# Shaping a minibinder around a loop of XisI

An aspartate stands out on a loop of the XisI protein from Cyanobacteriota, next to a threonine and a methionine. An 88-residue minibinder was modelled against this site, reaching it with a strand, a helix and nearby loops. All structures and binding effects described here were predicted, not measured.

Target sequence: MRSLSGGDCRMERVEQYRQSIRQILMSHATFESGNSDIESQLVFDTEHDHYQLLKVGWEGLKRVYNCIIHLDIKDGKIWIQRNMTDVDIARELVEIGVPKEHIILGLHPPYKRPYTGYGVA

Starting binder: MSDKDKKAVLYKLEGVGEVRFSFGMSEDQLEDLLTQIFFFNPLENPLEVVKYLIREVKKELKKEKVKKRRKFLKIMIRILKKIEKELQ

Structure prediction before any mutation:
Amino acid sequence: MRSLSGGDCRMERVEQYRQSIRQILMSHATFESGNSDIESQLVFDTEHDHYQLLKVGWEGLKRVYNCIIHLDIKDGKIWIQRNMTDVDIARELVEIGVPKEHIILGLHPPYKRPYTGYGVA
Amino acid sequence: MSDKDKKAVLYKLEGVGEVRFSFGMSEDQLEDLLTQIFFFNPLENPLEVVKYLIREVKKELKKEKVKKRRKFLKIMIRILKKIEKELQ
Repeated sequence: MRSLSGGDCRMERVEQYRQSIRQILMSHATFESGNSDIESQLVFDTEHDHYQLLKVGWEGLKRVYNCIIHLDIKDGKIWIQRNMTDVDIARELVEIGVPKEHIILGLHPPYKRPYTGYGVA
Repeated sequence: MSDKDKKAVLYKLEGVGEVRFSFGMSEDQLEDLLTQIFFFNPLENPLEVVKYLIREVKKELKKEKVKKRRKFLKIMIRILKKIEKELQ
């Protein structure tokens, strides 16, 4: 039997982050009724760790094509690249067990990140 | 309007869709959301959208009697006016 090393713990942690991200995005997805021309679409790229929730459709004659939430995993940390909701996604990640140091507010430029209480990369 | 509706204000913004603003948001969260709407989103007429939103929030402020909610709406207007100036 091969003994496991510290690298295997990181692999398990990253897979837990993937599960947490999928759960959070699925919980924020809404399925519009049959009367809606706008739908929620989940786009999960687990090979490169890009996770998006999109709204796609039409509001009357106006095109709706918006990324609502965009999360990445980069170097074992979760990056919040976009949050077009009134929900504190970073706090939700903490509540399900992600350390604050592993949450990067990518929607802020780097110089602001040390003052957020989250990771700096 | 029910007590449940008084936890947030909702606005339909042209080119964005419906956006919810919970009164529990911090000022930093609110500024982040509004910045993403107006600067990180490809709007056809962002100046017209921000002017529309300012008008709608001002209407809500006139009707709102709860001091905490009034403070939130005033902060939102201040941020929106800063954004409006940057868009001009």

That aspartate, the target's D86, was surrounded by the binder's R20, S22 and M25. On the binder's first helix, L33 and I37 rested against target M84, while D32 and Q36 made hydrogen bonds nearby. Binder loops reached the target's K62 and R82. Each mutant was made from the best design so far.

## The first helix, from D88 to N83

The first mutant, Q29N, came out ahead in the prediction. The binder's glutamine had only grazed target D88, whereas the shorter asparagine settled against it, suggesting a better fit for the same amide group. The replacement was kept.

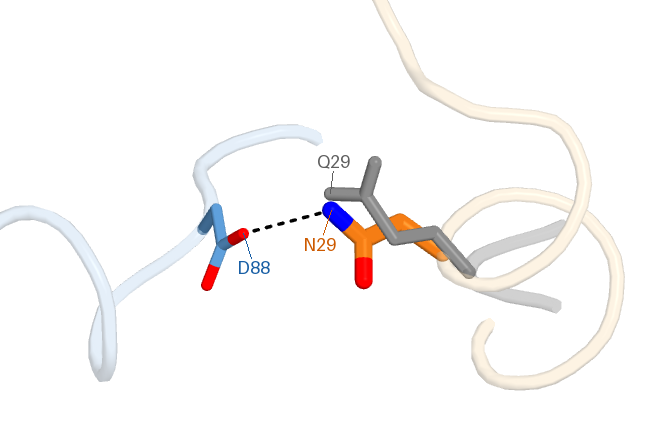
Q29N beside target D88, with the old side chain gray, the new one orange and target residues blue. Only one of the repeated predictions is pictured each time, with dashes for its possible hydrogen bonds; the description keeps to bonds found in a majority of the models.

Further along the helix, Q36Y had a negative predicted effect. The glutamine had hydrogen-bonded to the backbone of target N83. Tyrosine instead lay against the target's R82, N83, M84 and L107, while binder D32 lost its hydrogen bond to H108 and binder E44 its salt bridge to K62. The added packing apparently did not repay the lost polar contacts.

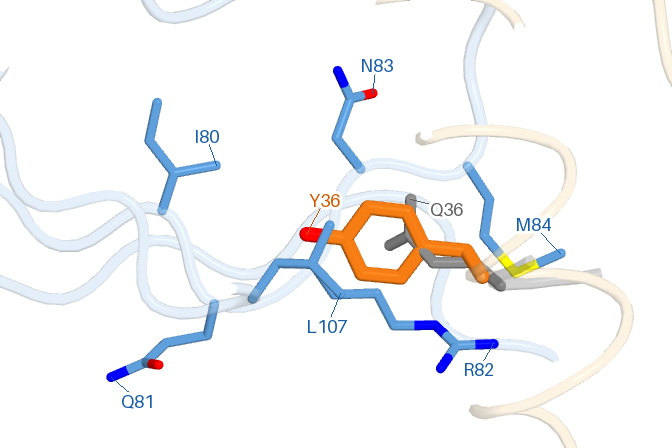
Q36Y among target R82, N83, M84 and L107.

Q36N came out behind in the prediction. Asparagine only brushed target N83, M84 and L107, its amide probably one carbon short of the backbone hydrogen bond. Q36 stayed.

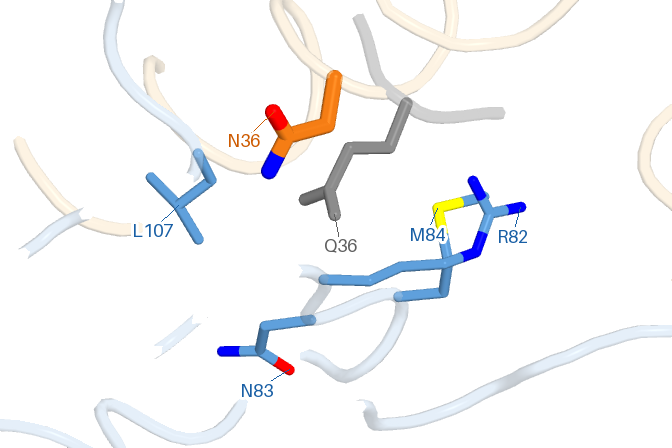
Q36N with target R82, N83, M84 and L107.

## The strand beside D86

On the binder's second strand, the predicted effect of F21Y was negative. Neither ring made much contact with target D86, but binder R20 lost its salt bridge to that residue, and S22 lost its backbone hydrogen bond and packing there. The extra hydroxyl may have shifted the strand.

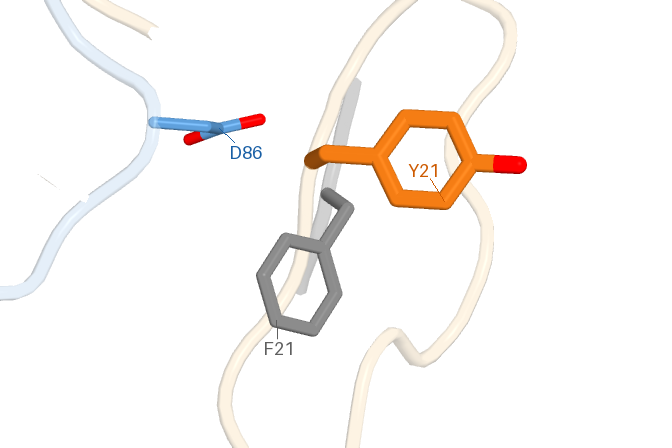
F21Y near target D86.

A mutant combining R20H, S22H and M25N fell far behind in the prediction. All three original residues had touched target D86, with arginine supplying an opposite charge and serine hydrogen bonds. The mutant could not be placed reliably on the target. Disrupting this cluster was a plausible cause, though no single replacement could be blamed.

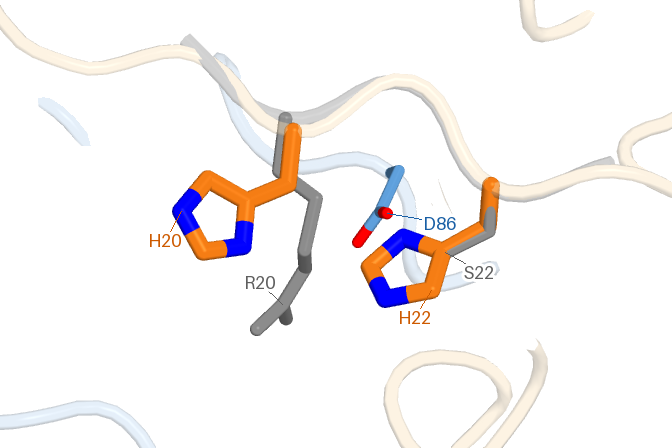
S22H and R20H near target D86, with the mutant overlaid on the earlier design's pose.

## The first helix and positions away from the interface

Q36F had a large negative predicted effect and left no trustworthy model of the complex. A phenylalanine side chain cannot make glutamine's hydrogen bond to the target's N83 backbone. With tyrosine and asparagine also behind, both reach and polarity seemed to matter here.

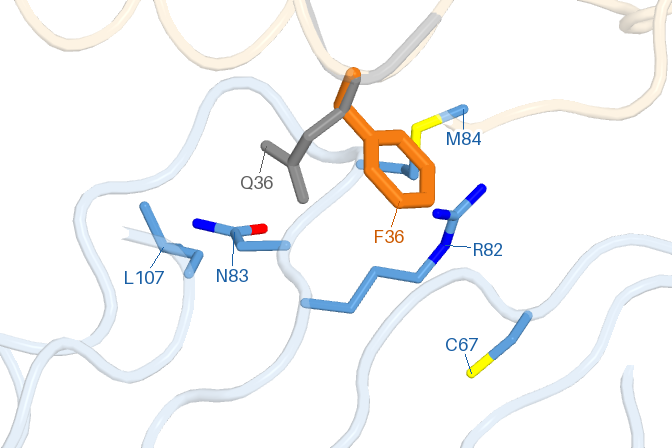
Q36F overlaid on the earlier design's pose, near target R82, N83, M84 and L107.

Together, K6R and K65T in the binder's loops and R69N in its third helix came out ahead in the prediction. None of these positions touched the target steadily, before or after. Elsewhere, binder D32 gained packing against target L107, while E14 and E44 lost salt bridges to target K62. The contacts did not explain the gain, and all three replacements were carried forward.

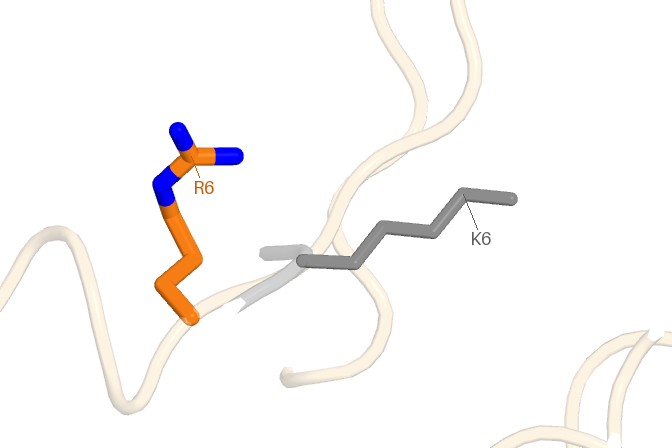
K6R, with the old binder overlaid on the new pose and no target residue close enough to draw.

## The target loop from M84 to D88

L33R, in the first helix, landed far behind in the prediction. Leucine had made a nonpolar contact with target M84. Arginine touched M84, T85 and D86 and hydrogen-bonded to the backbone of the first two, but binder Q36 lost its packing against target N83. Tucking a charged group into this spot probably cost more than the new bonds returned.

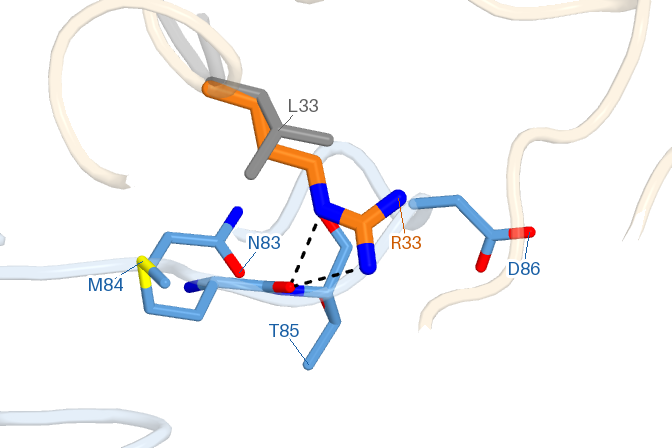
L33R against target N83, M84, T85 and D86.

For M25I, in the loop after the second strand, the predicted effect was strongly negative. Both side chains rested on target D86. Binder N29 lost its packing against target D88, although L33 gained contact with D86 and E14 a salt bridge to K62. Branched isoleucine may have fitted less easily than flexible methionine, but the contacts left the size of the drop unexplained.

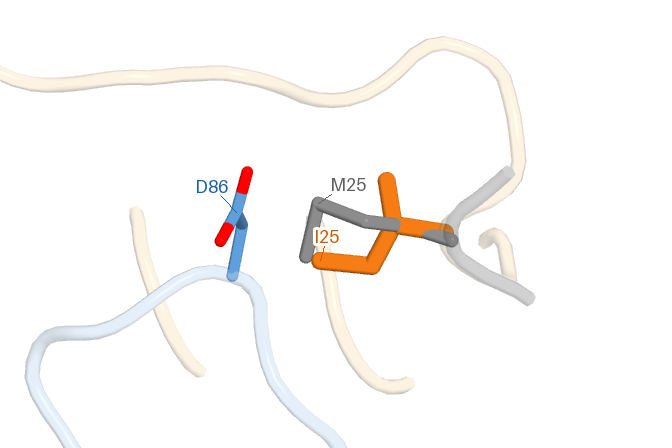
M25I beside target D86.

N29H came out about level in the prediction. The binder's asparagine had both touched and hydrogen-bonded to target D88. Histidine bonded to the target's T85 backbone instead and lay along D86, V87 and D88. This looked like an even trade, and N29 was retained.

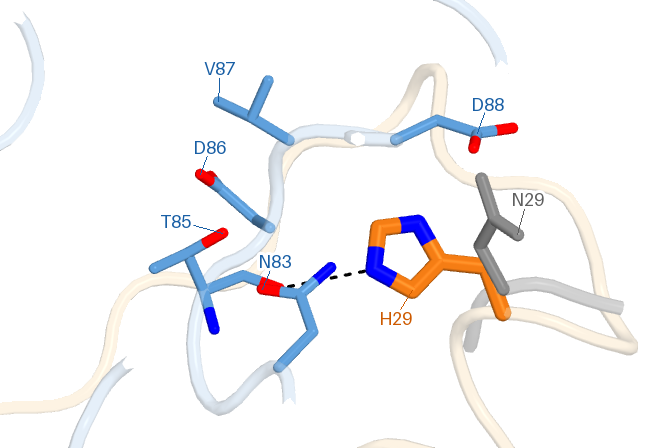
N29H with target T85, D86, V87 and D88.

## The loops facing K62 and R82

The predicted effect of E14R was neutral. Both the old and new loop residues only skimmed target K62. Tolerance of a charge reversal suggested that this intermittent pairing contributed little, and E14 remained.

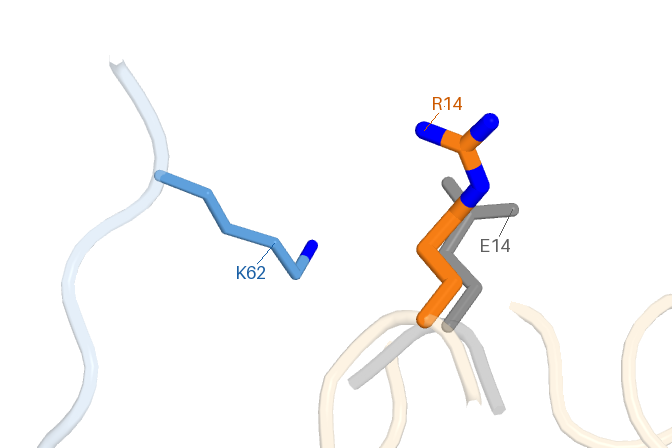
E14R near target K62.

F40H, in the loop after the first helix, had a positive predicted effect. The backbone of F40 had hydrogen-bonded to target R82, whereas histidine made only light contact with R82 and L107. Binder E14 regained its salt bridge to K62, and N29 lost its hydrogen bond to D88. These contacts offered no clear explanation, though a smaller, more polar ring may have suited the spot. H40 joined the best design so far.

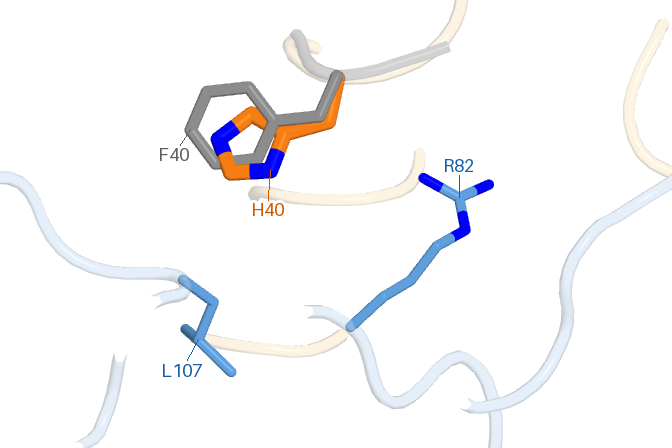
F40H near target R82 and L107.

Combining R6K, E18I and H40Q left the prediction about unchanged. Binder positions 6, in a loop, and 18, on the second strand, had no steady target contact in either form. Q40 restored the backbone hydrogen bond to target R82 and added a bond to the backbone of L107, which binder Q36 now also touched. None of the three was kept.

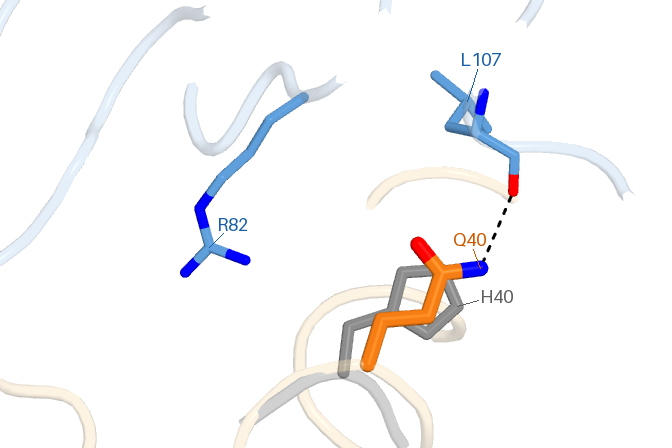
H40Q from the triple mutant, with target R82 and L107.

## Around M84 and R82

Back on the first helix, L33N came out behind in the prediction. It exchanged leucine's packing against target M84 for hydrogen bonds to the M84 and T85 backbone. As with arginine, polar bonds seemed a poor substitute for a nonpolar partner to methionine.

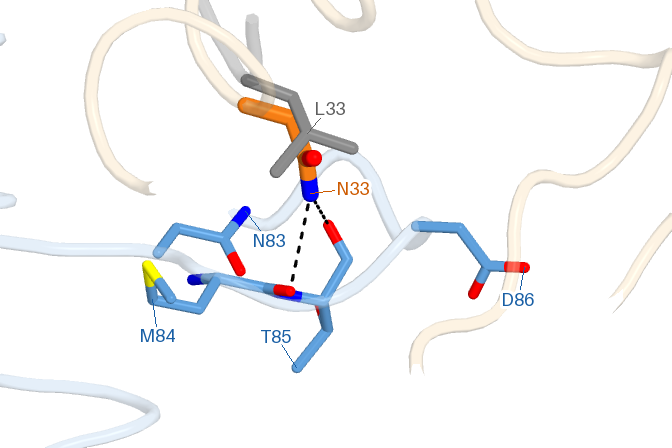
L33N beside target N83, M84, T85 and D86.

On its own, H40Q had an essentially neutral predicted effect. The hydrogen bonds to target R82 and L107 again replaced histidine's light contacts, perhaps only offsetting bonds that these groups would otherwise make with water. Histidine stayed.

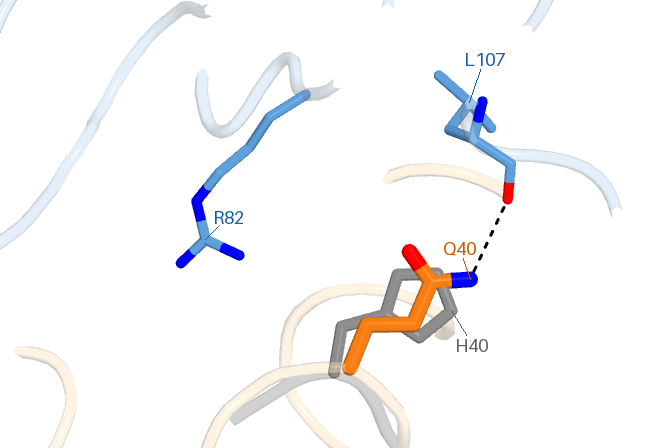
H40Q alone, with target R82 and L107.

The predicted effect of H40G was negative, even though glycine recovered the backbone hydrogen bond to target R82. Phenylalanine, glutamine and glycine all made that bond and none beat histidine, so a medium-sized polar side chain probably mattered more. Glycine may also have loosened the loop.

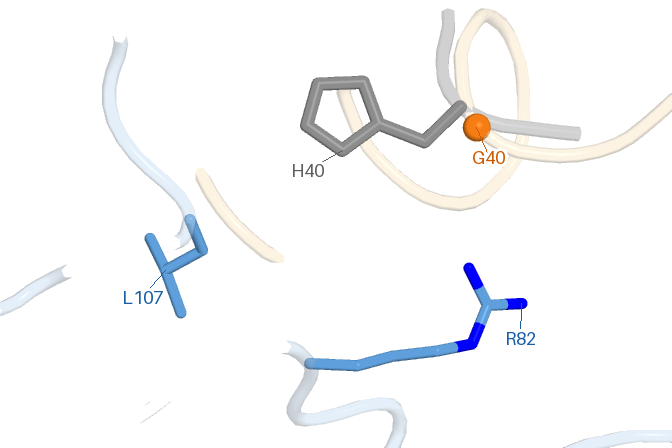
H40G near target R82 and L107.

V16L and R20M on the second strand, combined with L33F on the first helix, came out far behind in the prediction. Previously, V16 had brushed target N66 and M84, R20 had paired with D86, and L33 had rested on M84. No dependable binding arrangement emerged for the mutant. Lost charge pairing and crowding near M84 were both possible causes, but they could not be separated.

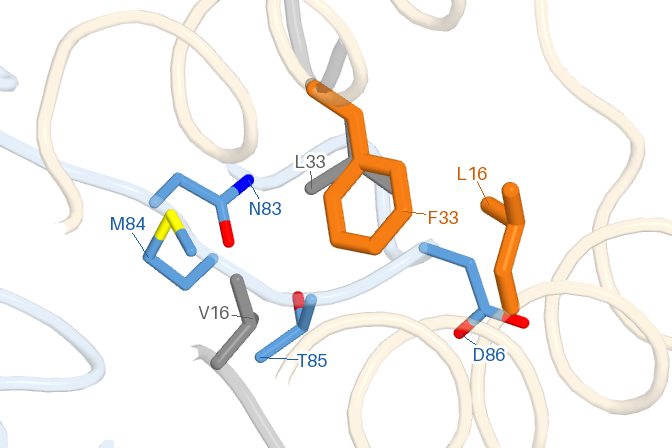
L33F and V16L overlaid on the earlier design's pose, near target N83, M84, T85 and D86.

## The whole interface

The best design overall carried K6R, Q29N, F40H, K65T and R69N. It came out far ahead of the start in the prediction, with a confidently modelled interface that also included a salt bridge from binder K12 to target E59.

Final binder: MSDKDRKAVLYKLEGVGEVRFSFGMSEDNLEDLLTQIFFHNPLENPLEVVKYLIREVKKELKKETVKKNRKFLKIMIRILKKIEKELQ

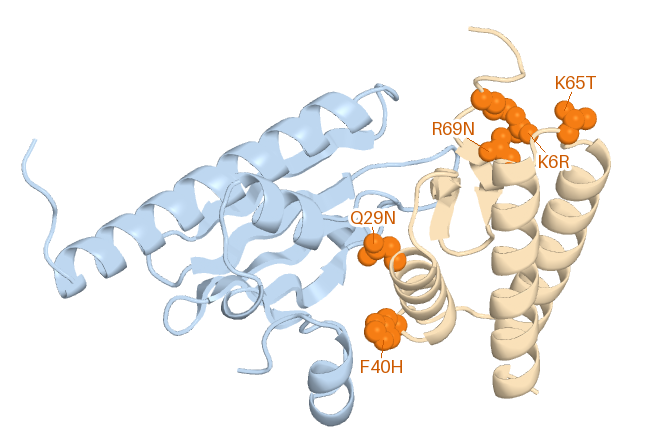
The final complex, with the target pale blue, the binder pale orange and side chains that differ from the start as orange spheres.

The predictions favored a binder that surrounded target D86 with a positive charge at position 20, a small hydrogen-bonding residue at 22 and a flexible methionine at 25, although 20 and 22 were only changed in combinations. Between them, phenylalanine was preferred to tyrosine at 21. On the helix, they favored nonpolar leucine at 33, joining I37 against target M84, and glutamine at 36 to reach the target's N83 backbone. Binder D32 and N41, never varied, supplied hydrogen bonds to target H108 and R82.

There was more freedom at binder position 29, where asparagine or histidine served, and at 40, where histidine or glutamine did. The charge at 14 mattered little. The predictions argued against aromatic or shorter side chains at 36, polar or charged ones at 33, isoleucine at 25, glycine at 40, and replacements that disturbed the contacts around target D86.